# Fitting a nanobody to the helices of FliJ

A glutamate stood out on the helical surface of the target, the flagellar protein FliJ from *Endozoicomonas*: every CDR loop of the starting nanobody reached it.

Target sequence: MTSVKLLTRWLQMQQLRYDKALSQAMQARNEFQKQQQQLDYLQQVQSDYNCAEGTTMKSVNLAGRKNFQQLVQDMSDKQNVQVKQVEEKWKNLTEKLIAEKKKLKSLEKLLDRQVKKEQRKTNQAEAKALDEWQANRHTEKTD

Starting binder: QVQLQESGGGLVQAGGSLRLSCAASGNIFSDDSMGWYRQAPGKEREFVAAITLYGTPIYADSVKGRFTISRDNAKNTVYLQMNSLKPEDTAVYYCASRFSGYWGQGTQVTVSS

Predicted complex (target, then binder):
């Protein structure tokens, strides 16, 4: 197996590793965005309720008001824990993606260098063969 | 800002051919490998082909022998010649600058049987 063929096979294997890491990081980013949007919604509900409380809630049962505020706060607390968990997963997968990208880039540079090196050797061999063919032309007439 | 713009997609019958182009604005081609990926409905995005800065092509096994990637650095353009198309090649095809992280909008390729 030539050095170019060996490097090409290695690079194809690293391409698969990079693609898997990319897919995993993208999926984790999408999950984080989904969970963050749910948290943002819960925080908006709290804000809207507090705004309405300042204008319309003066005549309503204070115990019912506090129960709803506590429910939304409990939901927000649970959602915040979930957001932190998926954010940590996304961070870890992004670090792995960066590492796999660096390996792939290094292999591409090695492949390109080896392709150039083998082309140079081929060109030198062709030039040498032409020189030898030209030198031998003057000896062909002795017989 | 750097942008990648795909073109050349469309509807083609099985066994047919299409040529995709990806034009880059800005200085994307400096020290970067260019590639094509595709995504069919309900599937993950998958690698199709790449071409190194110096023109060395790399192909996924599913397209080897049927697709040819090339680049024209003077025009900042990458091409994907797709021959012997099959219905399973139906997907949105994306151009990418593989290490700089830029992606195009995608172009639809539909292969009817």
């Amino acid at each position: 197996m030539t050095s170019v063929k060996l490097l090409t096979r290695w690079l194809q294997m690293q391409q698969l590793r990079y693609d898997k890491a990319l897919s995993q990081a993208m999926q984790a980013r999408n999950e984080f965005q989904k969970q963050q949007q749910q948290l943002d919604y819960l925080q908006q509900v709290q804000s809207d309720y507090n705004c309405a409380e300042g204008t319309t809630m003066k005549s309503v049962n204070l115990a019912g008001r506090k129960n709803f505020q506590q429910l939304v706060q409990d939901m927000s607390d649970k959602q915040n824990v979930q957001v932190k968990q998926v954010e940590e997963k996304w961070k870890n997968l992004t670090e792995k993606l960066i590492a796999e990208k660096k390996k792939l880039k290094s292999l591409e540079k090695l492949l390109d260098r080896q392709v150039k090196k083998e082309q140079r050797k081929t060109n030198q061999a062709e030039a040498k063969a032409l020189d030898e063919w030209q030198a031998n032309r003057h000896t062909e007439k002795t017989d | 800002q750097v942008q990648l713009q795909e073109s050349g997609g469309g509807l083609v019958q099985a066994g047919g051919s299409l040529r995709l182009s990806c034009a880059a604005s800005g200085n994307i081609f400096s020290d970067d490998s260019m590639g094509w990926y595709r995504q069919a409905p309900g599937k993950e995005r998958e690698f199709v082909a790449a071409i190194t800065l110096y023109g060395t092509p790399i192909y996924a096994d599913s397209v080897k022998g049927r697709f040819t990637i090339s680049r024209d650095n003077a025009k900042n353009t990458v091409y994907l010649q797709m021959n012997s198309l099959k219905p399973e090649d139906t997907a949105v095809y994306y151009c990418a600058s593989r290490f700089s992280g830029y992606w195009g909008q995608g172009t639809q390729v539909t292969v009817s049987s």

This was target Glu108, met by binder Ser33 (CDR1), Thr52 (CDR2), and Arg98 and Phe99 (CDR3). One helical turn along, target Asp112 faced CDR2. All structures and binding outcomes here were predictions, with no experimental measurements behind them. Each step mutated the parent sequence, meaning the best design up to that point.

## Step 1. p.Phe99Trp

The p.Phe99Trp mutant was predicted to bind more avidly than the parent sequence. In CDR3, phenylalanine had rested against target Lys101, Leu104, Lys105 and Glu108. Tryptophan kept these neighbours and added target Tyr18, to which its backbone hydrogen bond moved from Lys101. The larger ring probably covered this patch more fully, although the binder also shifted and gained contacts elsewhere. The mutation was carried forward.

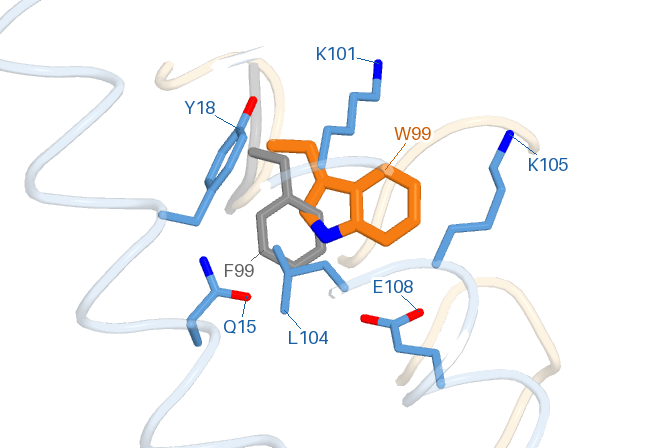
The p.Phe99Trp site, with the old binder laid onto the new pose, the old side chain in gray, the new in orange, and target residues including Tyr18, Leu104 and Glu108 in blue. Only one of the repeated predictions is pictured each time, with dashes for its possible hydrogen bonds; the discussion ignores those that don't recur across predictions.

## Step 2. p.Thr52Gln, p.Leu53Ile and p.Tyr54Arg

Status of p.Thr52Gln, p.Leu53Ile and p.Tyr54Arg: predicted affinity greatly diminished versus the parent sequence. These CDR2 positions had all contacted target Glu108, with binder Tyr54 also reaching target Lys109 and Asp112. The variant could not be placed reliably on FliJ, and no single mutation could be blamed.

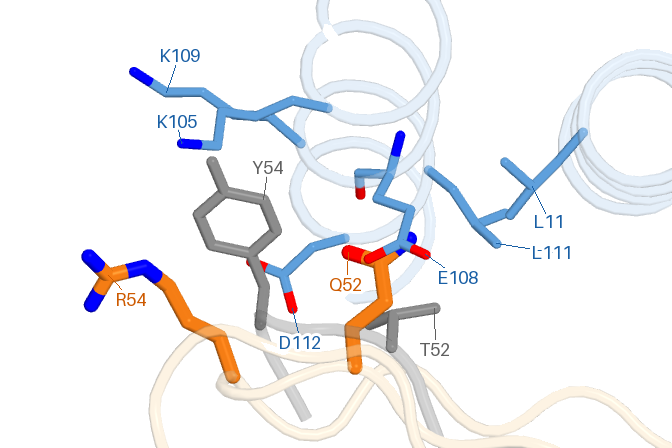
Mutations p.Tyr54Arg and p.Thr52Gln laid onto the parent's pose, near target Glu108, Lys109 and Asp112.

## Step 3. p.Ser33Asn

With p.Ser33Asn in place, the target was predicted to be engaged about as well as by the parent sequence. Asparagine, another compact polar residue, preserved serine's hydrogen bond to target Glu108. Elsewhere, a hydrogen bond to target Gln15 passed from binder Arg98 to Trp99. The parent kept serine.

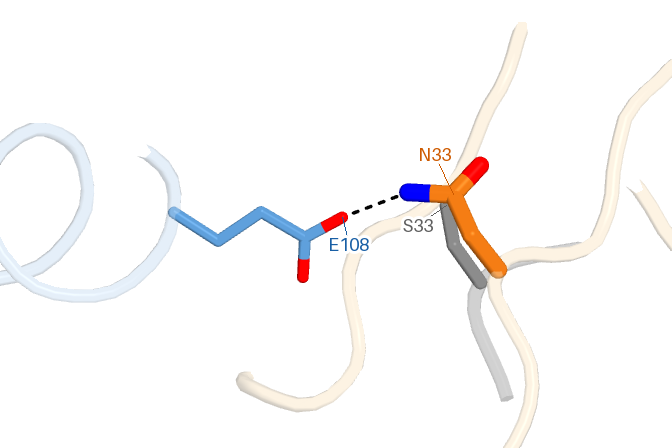
Mutation p.Ser33Asn beside target Glu108.

## Step 4. p.Tyr54Phe, p.Ser100Glu and p.Gly101Arg

The mutant carrying p.Tyr54Phe, p.Ser100Glu and p.Gly101Arg was expected to bind less avidly than the parent sequence. Phenylalanine preserved tyrosine's packing. In CDR3, binder Ser100 and Gly101 had only grazed target Leu22. The new glutamate formed a salt bridge with target Lys101, while the arginine paired with target Asp19 and lay against Leu22. These added contacts did not explain the loss, though exposed salt bridges often fail to repay the cost of shedding water.

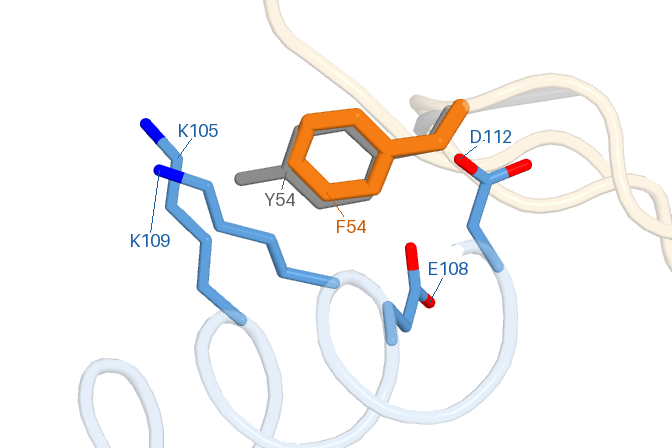
Mutation p.Tyr54Phe with target Glu108, Lys109 and Asp112.

## Step 5. p.Leu53Arg, p.Ile58Leu and p.Trp99Lys

Status of p.Leu53Arg, p.Ile58Leu and p.Trp99Lys: computed affinity fell far below that of the parent sequence. The backbone of binder Leu53 had bonded to target Glu108, and binder Ile58 had touched target Leu11, Gln12 and Leu111. No trustworthy complex emerged for the variant. Losing the broad ring of binder Trp99 was a plausible cause, but was not tested alone.

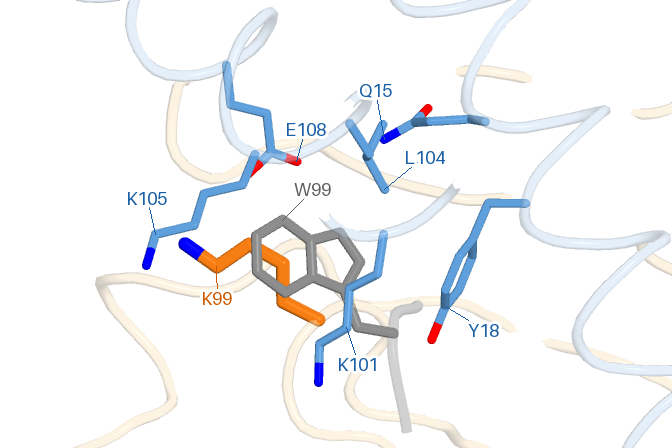
Mutation p.Trp99Lys among target Tyr18, Lys101, Leu104 and Lys105.

## Step 6. p.Thr52Asp

With p.Thr52Asp in place, modelled engagement of the target was far worse than with the parent sequence. Threonine had nestled against target Glu108, whereas the aspartate variant found no convincing placement. A carboxylate so near target Glu108 and Asp112 would probably have been repelled.

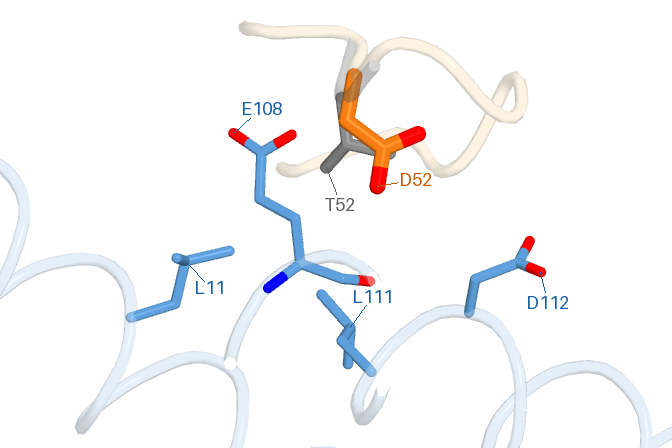
Mutation p.Thr52Asp laid onto the parent's pose, near target Glu108 and Asp112.

## Step 7. p.Thr52Ile, p.Tyr54Glu and p.Ile58Ser

The mutant combining p.Thr52Ile, p.Tyr54Glu and p.Ile58Ser was predicted to bind much as the parent sequence did. In a shifted pose, binder Ile52 packed against target Glu108 and Asp112, and binder Glu54 traded tyrosine's contacts for a salt bridge with target Lys116. Serine made no lasting contact where binder Ile58 had packed, but framework residues Glu44 and Phe47 gained contacts. Gains and losses may have cancelled, and the parent was retained.

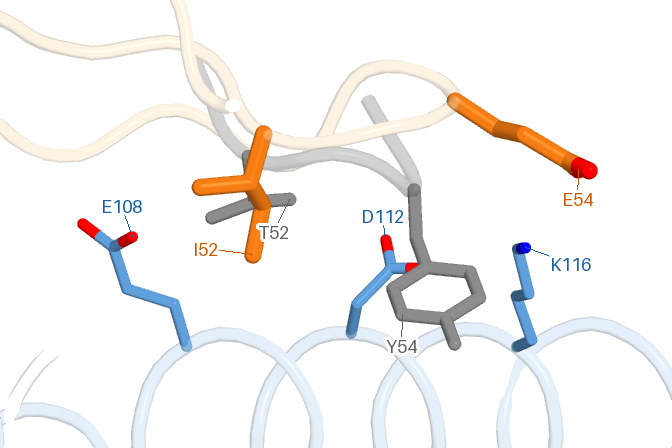
Mutations p.Tyr54Glu and p.Thr52Ile with target Glu108, Asp112 and Lys116, the old binder laid onto the new pose.

## Step 8. p.Ser33His

Status of p.Ser33His: predicted affinity sharply diminished versus the parent sequence. Serine had hydrogen-bonded to target Glu108, and with histidine the binder's position became too uncertain to assign contacts. Since asparagine had been tolerated, the bulkier ring probably did not fit.

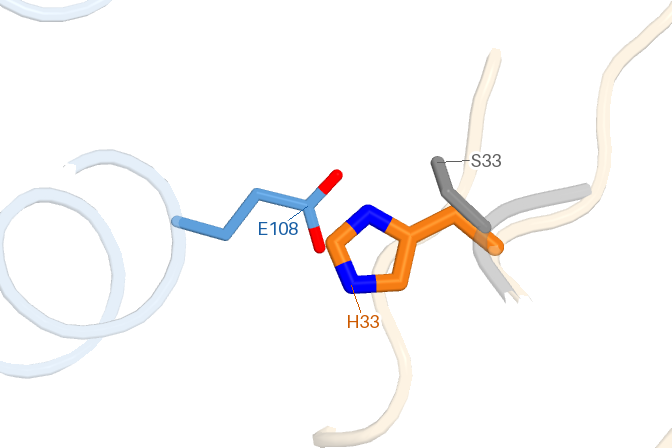
Mutation p.Ser33His laid onto the parent's pose, beside target Glu108.

## Step 9. p.Tyr54Gly

With p.Tyr54Gly in place, the target was predicted to be engaged better than by the parent sequence. Tyrosine had lain across target Glu108, Lys109 and Asp112, whereas glycine made a backbone hydrogen bond to Asp112. The binder shifted, giving up some contacts while its framework gained hydrogen bonds, from Tyr37 to target Gln15 and Asp19 and from Glu44 to target Ser23. Removing the ring may have let the whole nanobody settle more favorably. Gly54 joined Trp99 in the parent sequence.

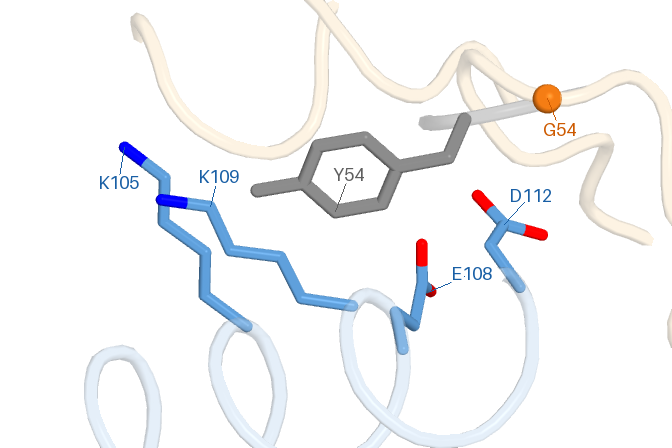
Mutation p.Tyr54Gly with target Glu108, Lys109 and Asp112.

## Step 10. p.Gly54Ile

The p.Gly54Ile mutant was expected to bind about as avidly as the parent sequence. The backbone hydrogen bond to target Asp112 gave way to packing against target Asp112 and Lys116. This suggested that the preceding gain owed more to removing tyrosine than to anything unique about glycine. Glycine stayed.

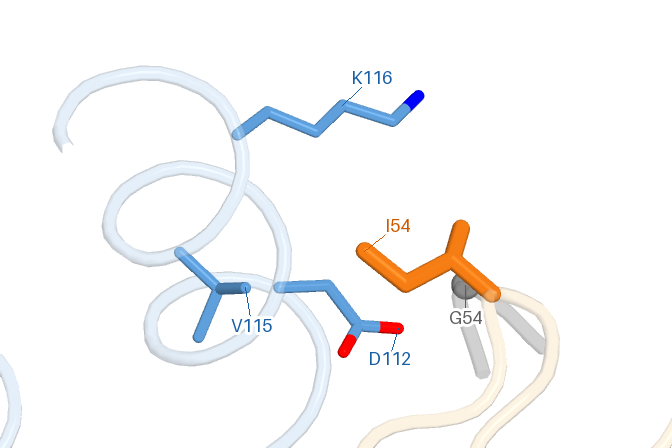
Mutation p.Gly54Ile near target Asp112, Val115 and Lys116.

## Step 11. p.Thr52Gln, p.Gly54His and p.Ile58His

Status of p.Thr52Gln, p.Gly54His and p.Ile58His: modelled affinity diminished versus the parent sequence. Binder Thr52 and Gly54 had both hydrogen-bonded to target Asp112. Glutamine bonded instead to the backbone of target Glu108, and binder His54 merely brushed the helix. Binder His58 kept isoleucine's packing and added a hydrogen bond to target Gln15. The lost bonds to Asp112 may have outweighed that addition.

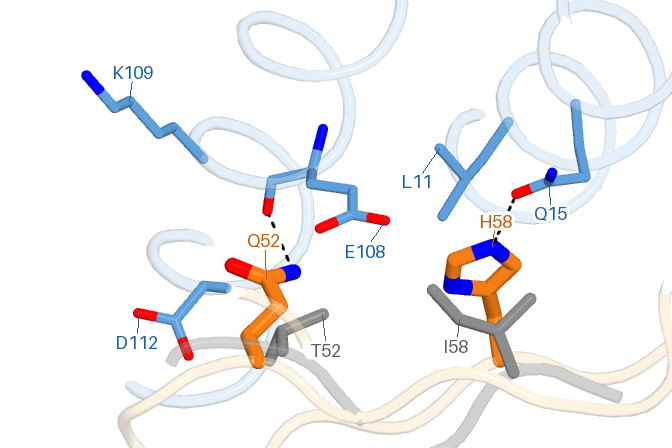
Mutations p.Thr52Gln and p.Ile58His with target Leu11, Gln15, Glu108 and Asp112.

## Step 12. p.Thr56Asn, p.Ile58Phe and p.Arg98Lys

With p.Thr56Asn, p.Ile58Phe and p.Arg98Lys in place, computed engagement of the target was better than with the parent sequence. In CDR2, Asn56 kept threonine's contacts with target Leu111 and Asp112 and also reached Val115. Binder Phe58 extended the packing at target Leu11 and Glu108 to Gln15. Lysine preserved arginine's salt bridge with Glu108 and hydrogen bond to Gln15.

Broader packing plausibly outweighed the hydrogen bonds lost by binder Glu44, but no mutation could be credited individually. All three were carried forward.

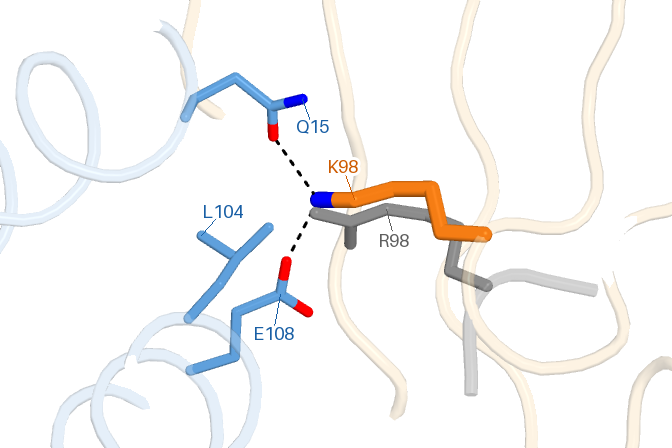
Mutation p.Arg98Lys with target Gln15, Leu104 and Glu108.

## Step 13. p.Gly54Asn

The p.Gly54Asn mutant was predicted to bind much like the parent sequence. Asparagine retained the backbone hydrogen bond to target Asp112, and both it and binder Thr52 gained packing there. The extra contact brought no evident benefit, so glycine remained.

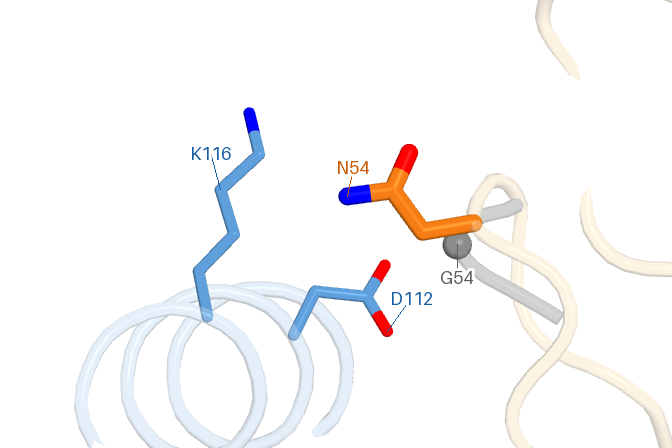
Mutation p.Gly54Asn beside target Asp112 and Lys116.

## Step 14. p.Thr52Ser

Status of p.Thr52Ser: expected affinity diminished versus the parent sequence. Like threonine, serine touched target Glu108 and hydrogen-bonded to Asp112, so local contacts did not explain the decline. Elsewhere, binder Tyr59 lost its backbone bond to target Gln12 while the framework gained contacts. Threonine's branching methyl group may have helped to steady CDR2.

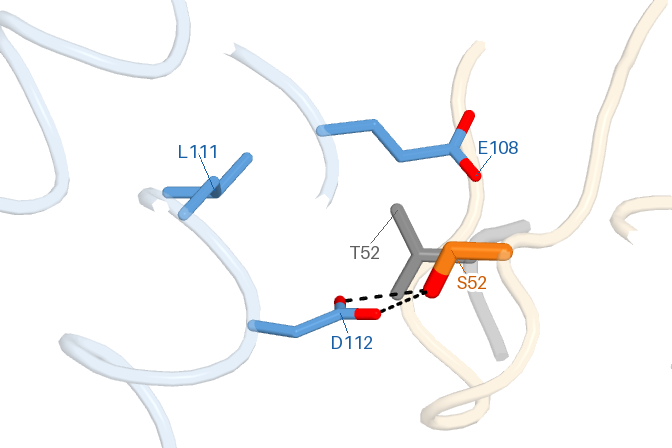
Mutation p.Thr52Ser with target Glu108, Leu111 and Asp112.

## Step 15. p.Ser33Arg

With p.Ser33Arg in place, the target was predicted to be engaged far worse than by the parent sequence. Arginine replaced serine's hydrogen bond to target Glu108 with a salt bridge and also bonded to target Gln15. However, binder Lys98 lost those same partners, and binder Trp99 lost its packing against Glu108. The long side chain apparently displaced interactions already in place.

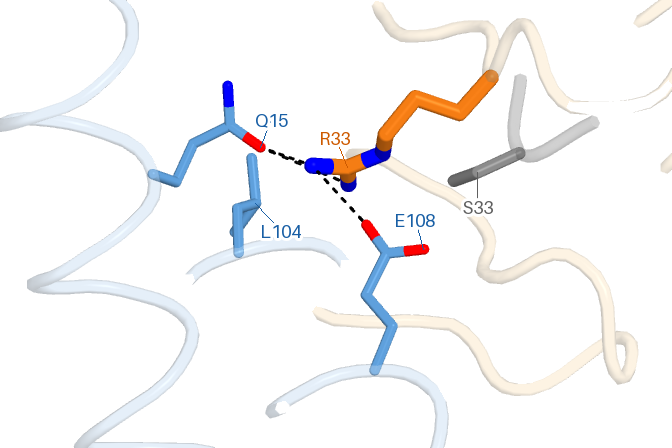
Mutation p.Ser33Arg with target Gln15, Leu104 and Glu108.

## What FliJ asked of a binder

The best design came from step 12 and carried p.Tyr54Gly, p.Thr56Asn, p.Ile58Phe, p.Arg98Lys and p.Phe99Trp. It was predicted to bind far better than the starting nanobody, with moderate confidence in the modelled interface.

Final binder: QVQLQESGGGLVQAGGSLRLSCAASGNIFSDDSMGWYRQAPGKEREFVAAITLGGNPFYADSVKGRFTISRDNAKNTVYLQMNSLKPEDTAVYYCASKWSGYWGQGTQVTVSS

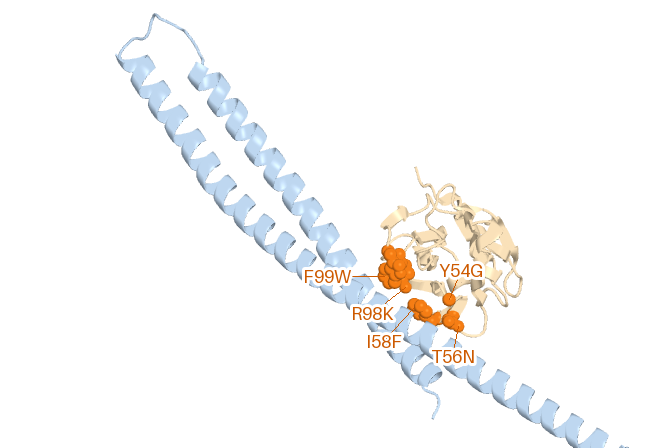
The whole final complex, with the target in pale blue, the binder in pale orange, and side chains that differ from the start as orange spheres.

Around target Glu108, the predictions favored a compact polar residue at binder position 33, serine or asparagine, together with tryptophan at 99 lying along target Lys101, Leu104 and Lys105. A positive side chain at binder position 98 supplied the salt bridge, although only arginine and lysine were tried.

In CDR2, they favored threonine at 52, bonded to target Asp112, while similarly branched isoleucine was tolerated in one combination. Position 54 did better with glycine than with tyrosine, and isoleucine or asparagine served about as well as glycine. Binder Asn56 and Phe58, favored as a set with Lys98, covered target Leu11, Leu111 and Val115, and framework Tyr37 and Phe47 met target Gln15.

The predictions argued against histidine or arginine at binder position 33, against aspartate or serine at 52, and against adding a salt bridge whose partner was already engaged by a neighbouring binder residue.